The binder covers a surface of an SCP domain-containing protein from Pinidae that is made up of an exposed strand edge, the loops around it and parts of nearby helices. All structures and outcomes here are computed rather than measured, so read every effect on binding as a prediction.

Target: MGELNLLFIVSIHVFLMSTAGWKLLGVTAAEAAMLDVTEAFLDAHNKERATLVGVPPLRWNNGIASYASRFARSQRDHDHCEMKQSGTGKYGENLLWGKGRPMTPSEAVQSWIDEKKFYDYKTNSCLQADQHCGVYTQVVWKNSTELGCALVSCDKGDITFVVCNYSPPGNIVGERPY

Starting binder: MKYKTVSKDGTTIWRYLEKTPNGPFLHTLKKVRTPDGQELITRVRAPPSEEEFEKLKKEMEKQ

The predicted pose of the binder on its target:
Amino acid sequence: MGELNLLFIVSIHVFLMSTAGWKLLGVTAAEAAMLDVTEAFLDAHNKERATLVGVPPLRWNNGIASYASRFARSQRDHDHCEMKQSGTGKYGENLLWGKGRPMTPSEAVQSWIDEKKFYDYKTNSCLQADQHCGVYTQVVWKNSTELGCALVSCDKGDITFVVCNYSPPGNIVGERPY
Amino acid sequence: MKYKTVSKDGTTIWRYLEKTPNGPFLHTLKKVRTPDGQELITRVRAPPSEEEFEKLKKEMEKQ
Repeated sequence: MGELNLLFIVSIHVFLMSTAGWKLLGVTAAEAAMLDVTEAFLDAHNKERATLVGVPPLRWNNGIASYASRFARSQRDHDHCEMKQSGTGKYGENLLWGKGRPMTPSEAVQSWIDEKKFYDYKTNSCLQADQHCGVYTQVVWKNSTELGCALVSCDKGDITFVVCNYSPPGNIVGERPY
Repeated sequence: MKYKTVSKDGTTIWRYLEKTPNGPFLHTLKKVRTPDGQELITRVRAPPSEEEFEKLKKEMEKQ
């Protein structure tokens, strides 16, 4: 009786201290939230891209996402979510700054997609001189293949700052998005 | 090198040219106020078209 109970107790302790034990518990809340954010950015882009003939889905790229994240965190930590450029020109880049309530990744991407109403496919131009549509055309740019995004907040969620980076860059002069 | 345009619906657009080792880039910022009172600013960074570049030069000459 006592010998079996001791062996059982030791076996439970060995399992709980094992690599297998902590791996079964191993996705943190922070990791799950990051995967959810990644999926939301990617799905919002790819849902719109799927409505267009010949525009393949984007793939997530962790290196591009790390670039986006470092930039977004720098703006949060050092510049109060100020809307500055990332500075390299290596990637296509869409930015969003929102104030008044928290924004989700899907809402941020949708605000870029909403500029579709200003895009004229026939002329490959924006319809009004005092408008732009470049955030939309980057979302749907057929020759961009990889995406990385980040979202940060300032002022306890009153300000949301979003960056998405695209490789290869879109909005190439003389080329059509699709 | 900046200029500002205000649309009939109150949308504000800022444009400026950035020089980089990879060539010039046009930044276009758009500010709107949503019906629920949120302020949104979006920015796209893209190479300027020849037409956009010439328009920016003309607008800067007015300043």

The binder's fourth strand runs along the target's strand, with I41 and R43 pairing through their backbones with target W97 and L95. Below, residues numbered up to 63 are the binder's, and all higher numbers are the target's.

If the binder undergoes V44T, its complex with the target is predicted to form more readily. Valine rests against target G134 and V135. Threonine, nearly the same shape, keeps those contacts and adds hydrogen bonds to N94, N171 and the backbone of E93. The site appears to offer polar partners that valine cannot use. This mutant becomes the working design.

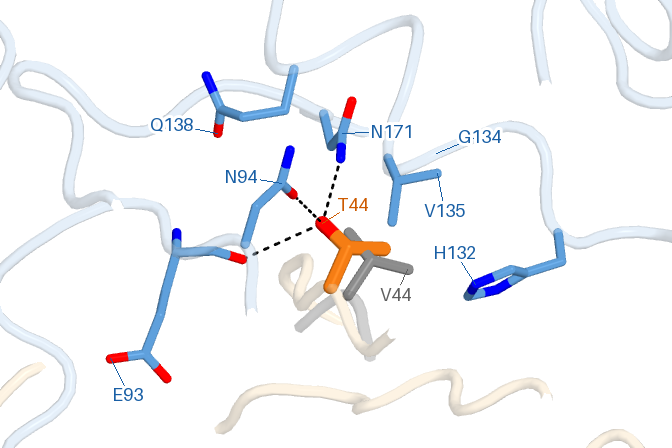
V44T, with the old side chain in gray, the new one in orange and target residues, including E93, N94, G134, V135 and N171, in blue. The close-ups each come from a single predicted structure, whose polar contacts are dashed; a bond that most other predictions lack is treated as absent in the text.

Introduce F25T with A46G and the model gives a decline in binding. The F25 ring lies against target G89, which threonine does not hold, and glycine at 46 gives up most of alanine's contact with N171. Either loss of surface could be responsible, and neither edit is kept.

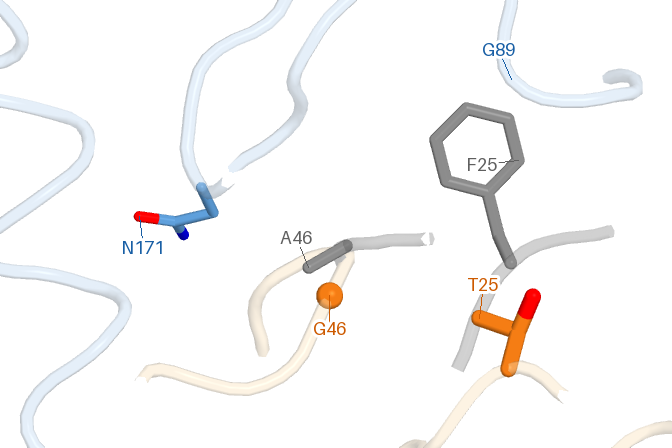
A46G and F25T with target G89 and N171.

When I13M and I41V are modeled together, the complex is essentially unaffected. Methionine reaches target D130, which isoleucine only grazes. On the fourth strand, valine preserves both the contact with M83 and W97 and the backbone pairing, suggesting some latitude in size at 41. The working design stays as it is.

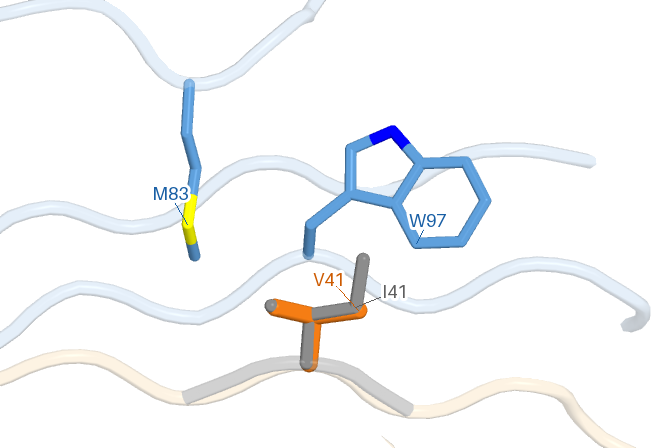
I41V with target M83 and W97.

For T28S, predicted binding is steady. Serine, on the third strand, still touches target H132 and adds hydrogen bonds to it and to the backbone of Q131. These bring no evident gain, perhaps because water serves those groups equally well. T28 stays.

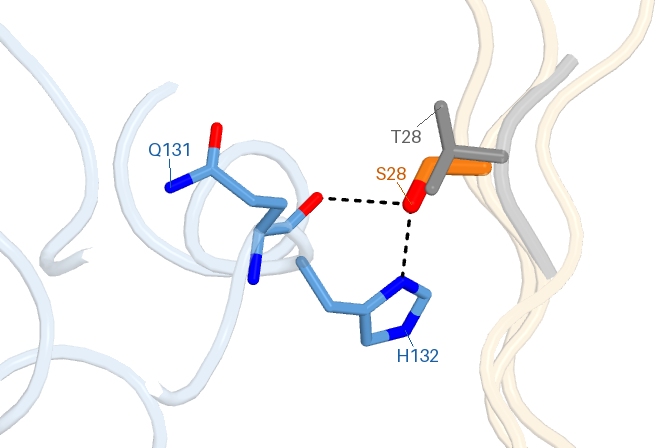
T28S with target Q131 and H132.

Predicted affinity after I41F and P48A stands above that of the working design. Phenylalanine meets the same target residues as isoleucine, M83 and W97, and its ring may cover them more fully. In the loop after the strand, alanine brushes V173, where proline has no stable contact. The gain cannot be assigned to either edit alone, and both are carried forward.

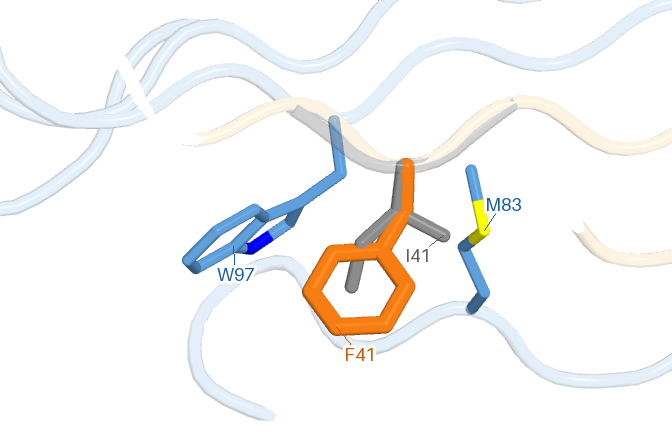
I41F with target M83 and W97.

Once F25N and T28R are introduced, the modeled interaction weakens. Arginine keeps contact with target H132 and adds a hydrogen bond through its backbone, but asparagine loses G89, and binder R43 loses its salt bridge to E93. As with F25T, removing the ring accompanies a decline, though again alongside another edit. Both are dropped.

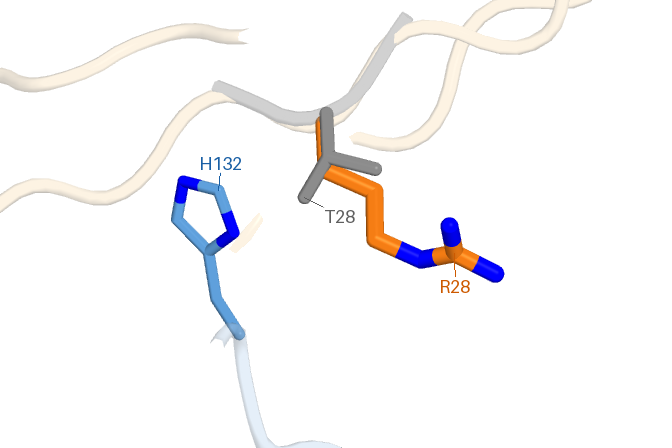
T28R with target H132.

If the binder undergoes T28F, L40N and P47I, the complex is expected to form less readily. Phenylalanine retains target H132, and isoleucine at the end of the fourth strand adds contact with P169 and a backbone hydrogen bond to N171. Asparagine, however, only skims L96 and M103, against which leucine sits closely. Putting a polar amide on that hydrophobic patch is a plausible cause, and the mutant is set aside.

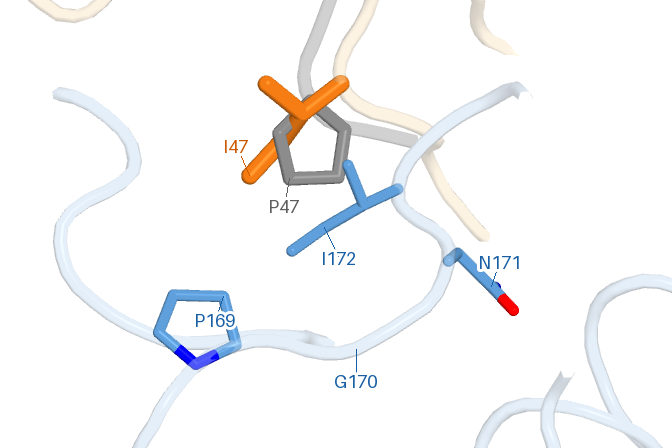
P47I with target P169, G170, N171 and I172.

Introduce R15Q, F41L and A48E and no clear shift in binding is predicted. Each new residue does much as its predecessor does: glutamine touches target H132, leucine lies against M83 and W97, and glutamate grazes V173. An aromatic ring therefore seems dispensable at 41. The working design is unchanged.

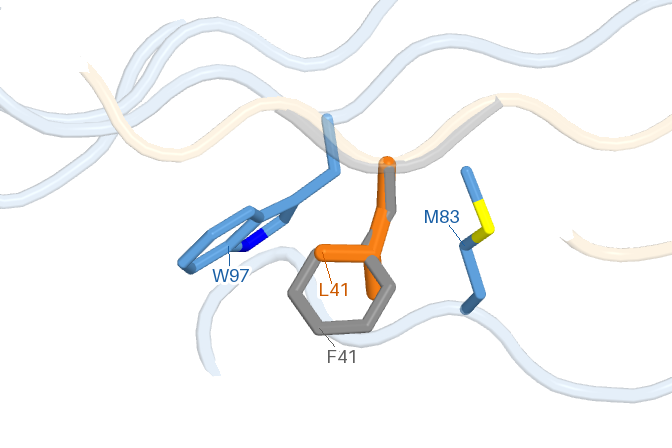
F41L with target M83 and W97.

When Q38N is modeled, the complex is about as stable as before. Glutamine, early in the fourth strand, contacts target R101 and M103 and hydrogen bonds to the R101 backbone. The shorter asparagine touches G100 instead, and the salt bridge from binder D36 to R101 disappears. This end of the interface appears forgiving, but Q38 stays.

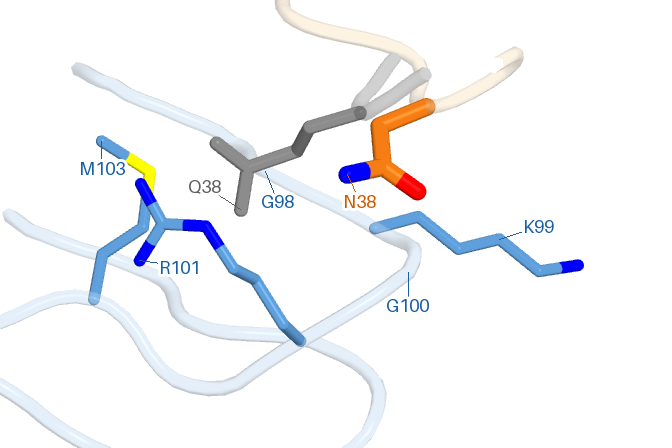
Q38N with target G100, R101 and M103.

For K8P, Y16W and T42S together, predicted binding is higher. Loop residue 8 and second-strand residue 16 give up faint contacts with target D130 and Q85 and form no lasting new ones. Serine at 42 trades threonine's contact with W112 for side-chain and backbone hydrogen bonds to H132. Nearby, binder T28 also bonds to H132, and K30 gains a salt bridge to D130. This polar network may explain the gain, though serine is not tested alone. All three edits join the working design.

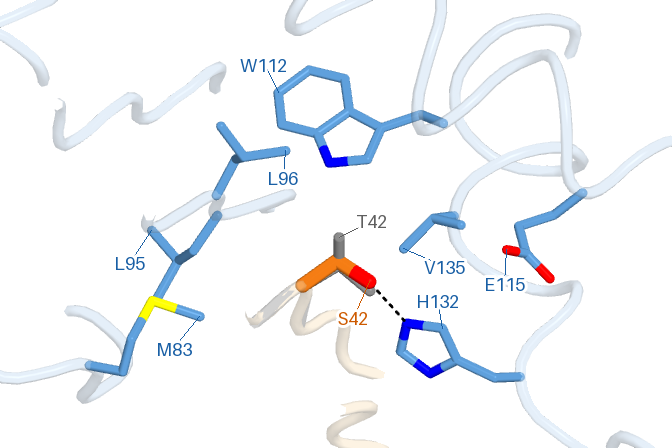
T42S with target residues including W112, E115 and H132.

Computed affinity after E39R, R43S and L56I falls below that of the working design. Position 39 keeps its backbone pairing with target K99 but loses W97. Serine at 43 still pairs with L95 and hydrogen bonds to Q85, yet gives up arginine's reach to K84 and the M83 backbone. In the binder's helix, isoleucine loses leucine's contact with V173. The cost may be shared, and none is kept.

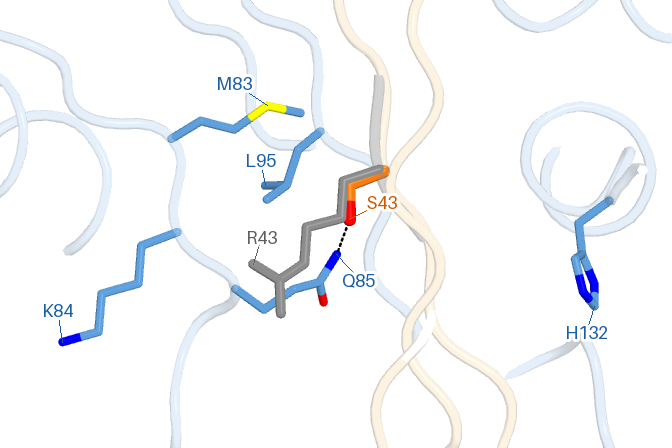
R43S with target M83, K84, Q85 and L95.

Once R45P and A46V are introduced, the predicted interaction weakens sharply. R45 forms a salt bridge with target E93 and hydrogen bonds to Q85 and the backbones of S86 and Y91. Proline makes none of these and is poorly suited to a strand. Valine still touches N171, though its extra bulk may contribute to the decline. Both are rejected.

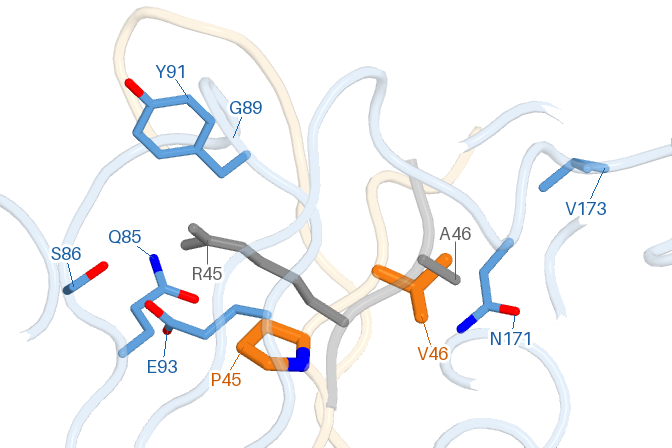
R45P and A46V with target residues including Q85, S86, Y91, E93 and N171.

If the binder undergoes A46D alone, the complex is predicted to form far less readily. Aspartate keeps alanine's contact with target N171 and even adds a hydrogen bond, while the more distant T28–H132 and K30–D130 links are lost. The local contacts do not explain so large a drop, but partly burying a charge could cost more than one hydrogen bond repays. A46 stays.

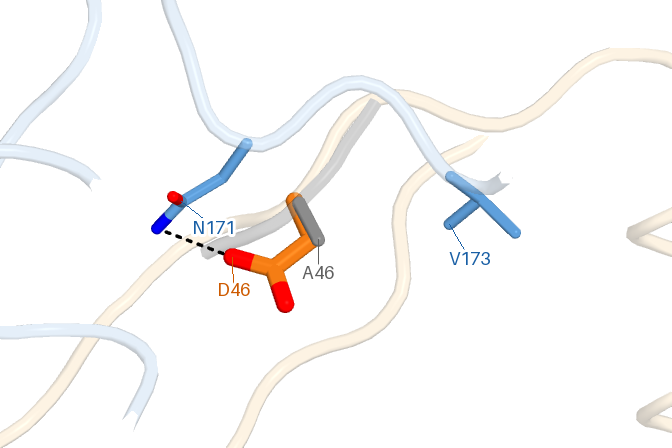
A46D with target N171 and V173.

Introduce D36W, R45F and L56M and the model gives a steep decline in binding. Tryptophan forfeits the loop's salt bridge to target R101, and methionine loses V173. Phenylalanine lies against G89 and E93 and pairs with the E93 backbone, but cannot replace arginine's polar network. Since the D36 bridge also vanishes with Q38N at no evident cost, R45F is the stronger suspect. The mutant is discarded.

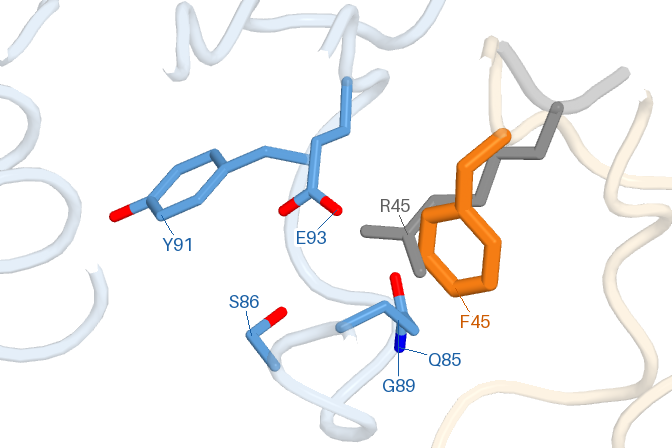
R45F with target Q85, S86, G89, Y91 and E93.

When R43P is modeled, the complex is destabilized. Proline touches target L95 and W97, but it has no backbone NH to donate, and the pairing with L95 is lost. So are arginine's contacts with M83, K84 and Q85. Both the backbone and the long side chain probably matter here, and R43 stays.

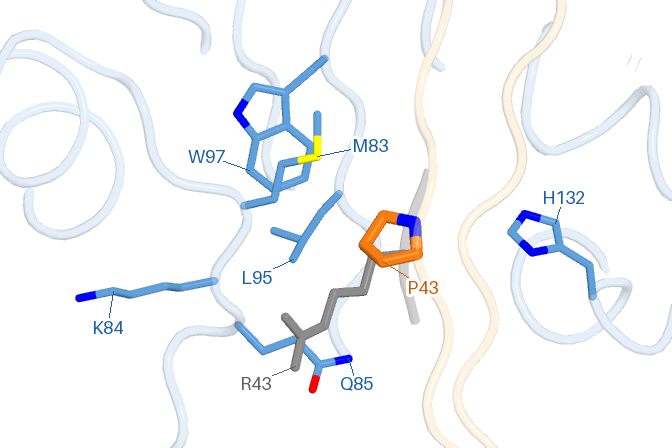
R43P with target M83, K84, Q85, L95 and W97.

The best design overall carries K8P, Y16W, I41F, T42S, V44T and P48A. It is predicted to bind far better than the starting binder, and its interface is modeled with confidence.

Final binder: MKYKTVSPDGTTIWRWLEKTPNGPFLHTLKKVRTPDGQELFSRTRAPASEEEFEKLKKEMEKQ

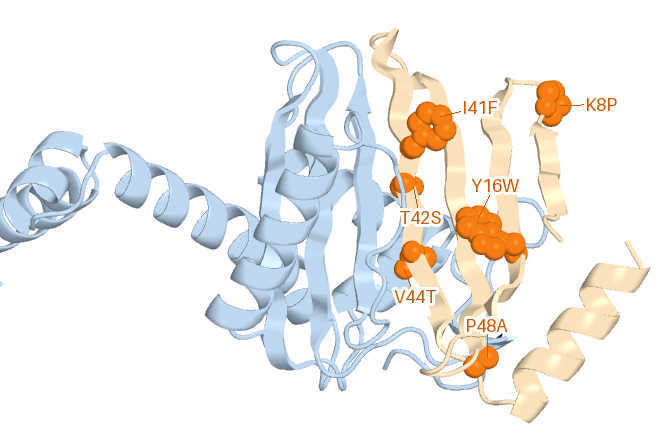
The whole final complex, with the target in pale blue, the binder in pale orange and the side chains that differ from the start as orange spheres.

The predictions favor a binder whose fourth strand pairs, through positions 39, 41 and 43, with target K99, W97 and L95. Along that strand they favor hydrophobic side chains at 40 and 41, facing L96 and M103 and facing M83 and W97 respectively, with some freedom of size at 41. Threonine at 44, the one edit shown to help on its own, serves the partly polar site by N94 and N171, and serine at 42 appears to suit H132. Arginine is preferred at 43 and 45, toward Q85 and E93, and alanine at 46. On less direct evidence, F25 against G89 and L56 against V173 are worth retaining, while 28 and 38 tolerate conservative changes. The models argue against proline at 43 or 45, against stripping away the polar network of R45, and especially against aspartate at 46, even though it adds a hydrogen bond.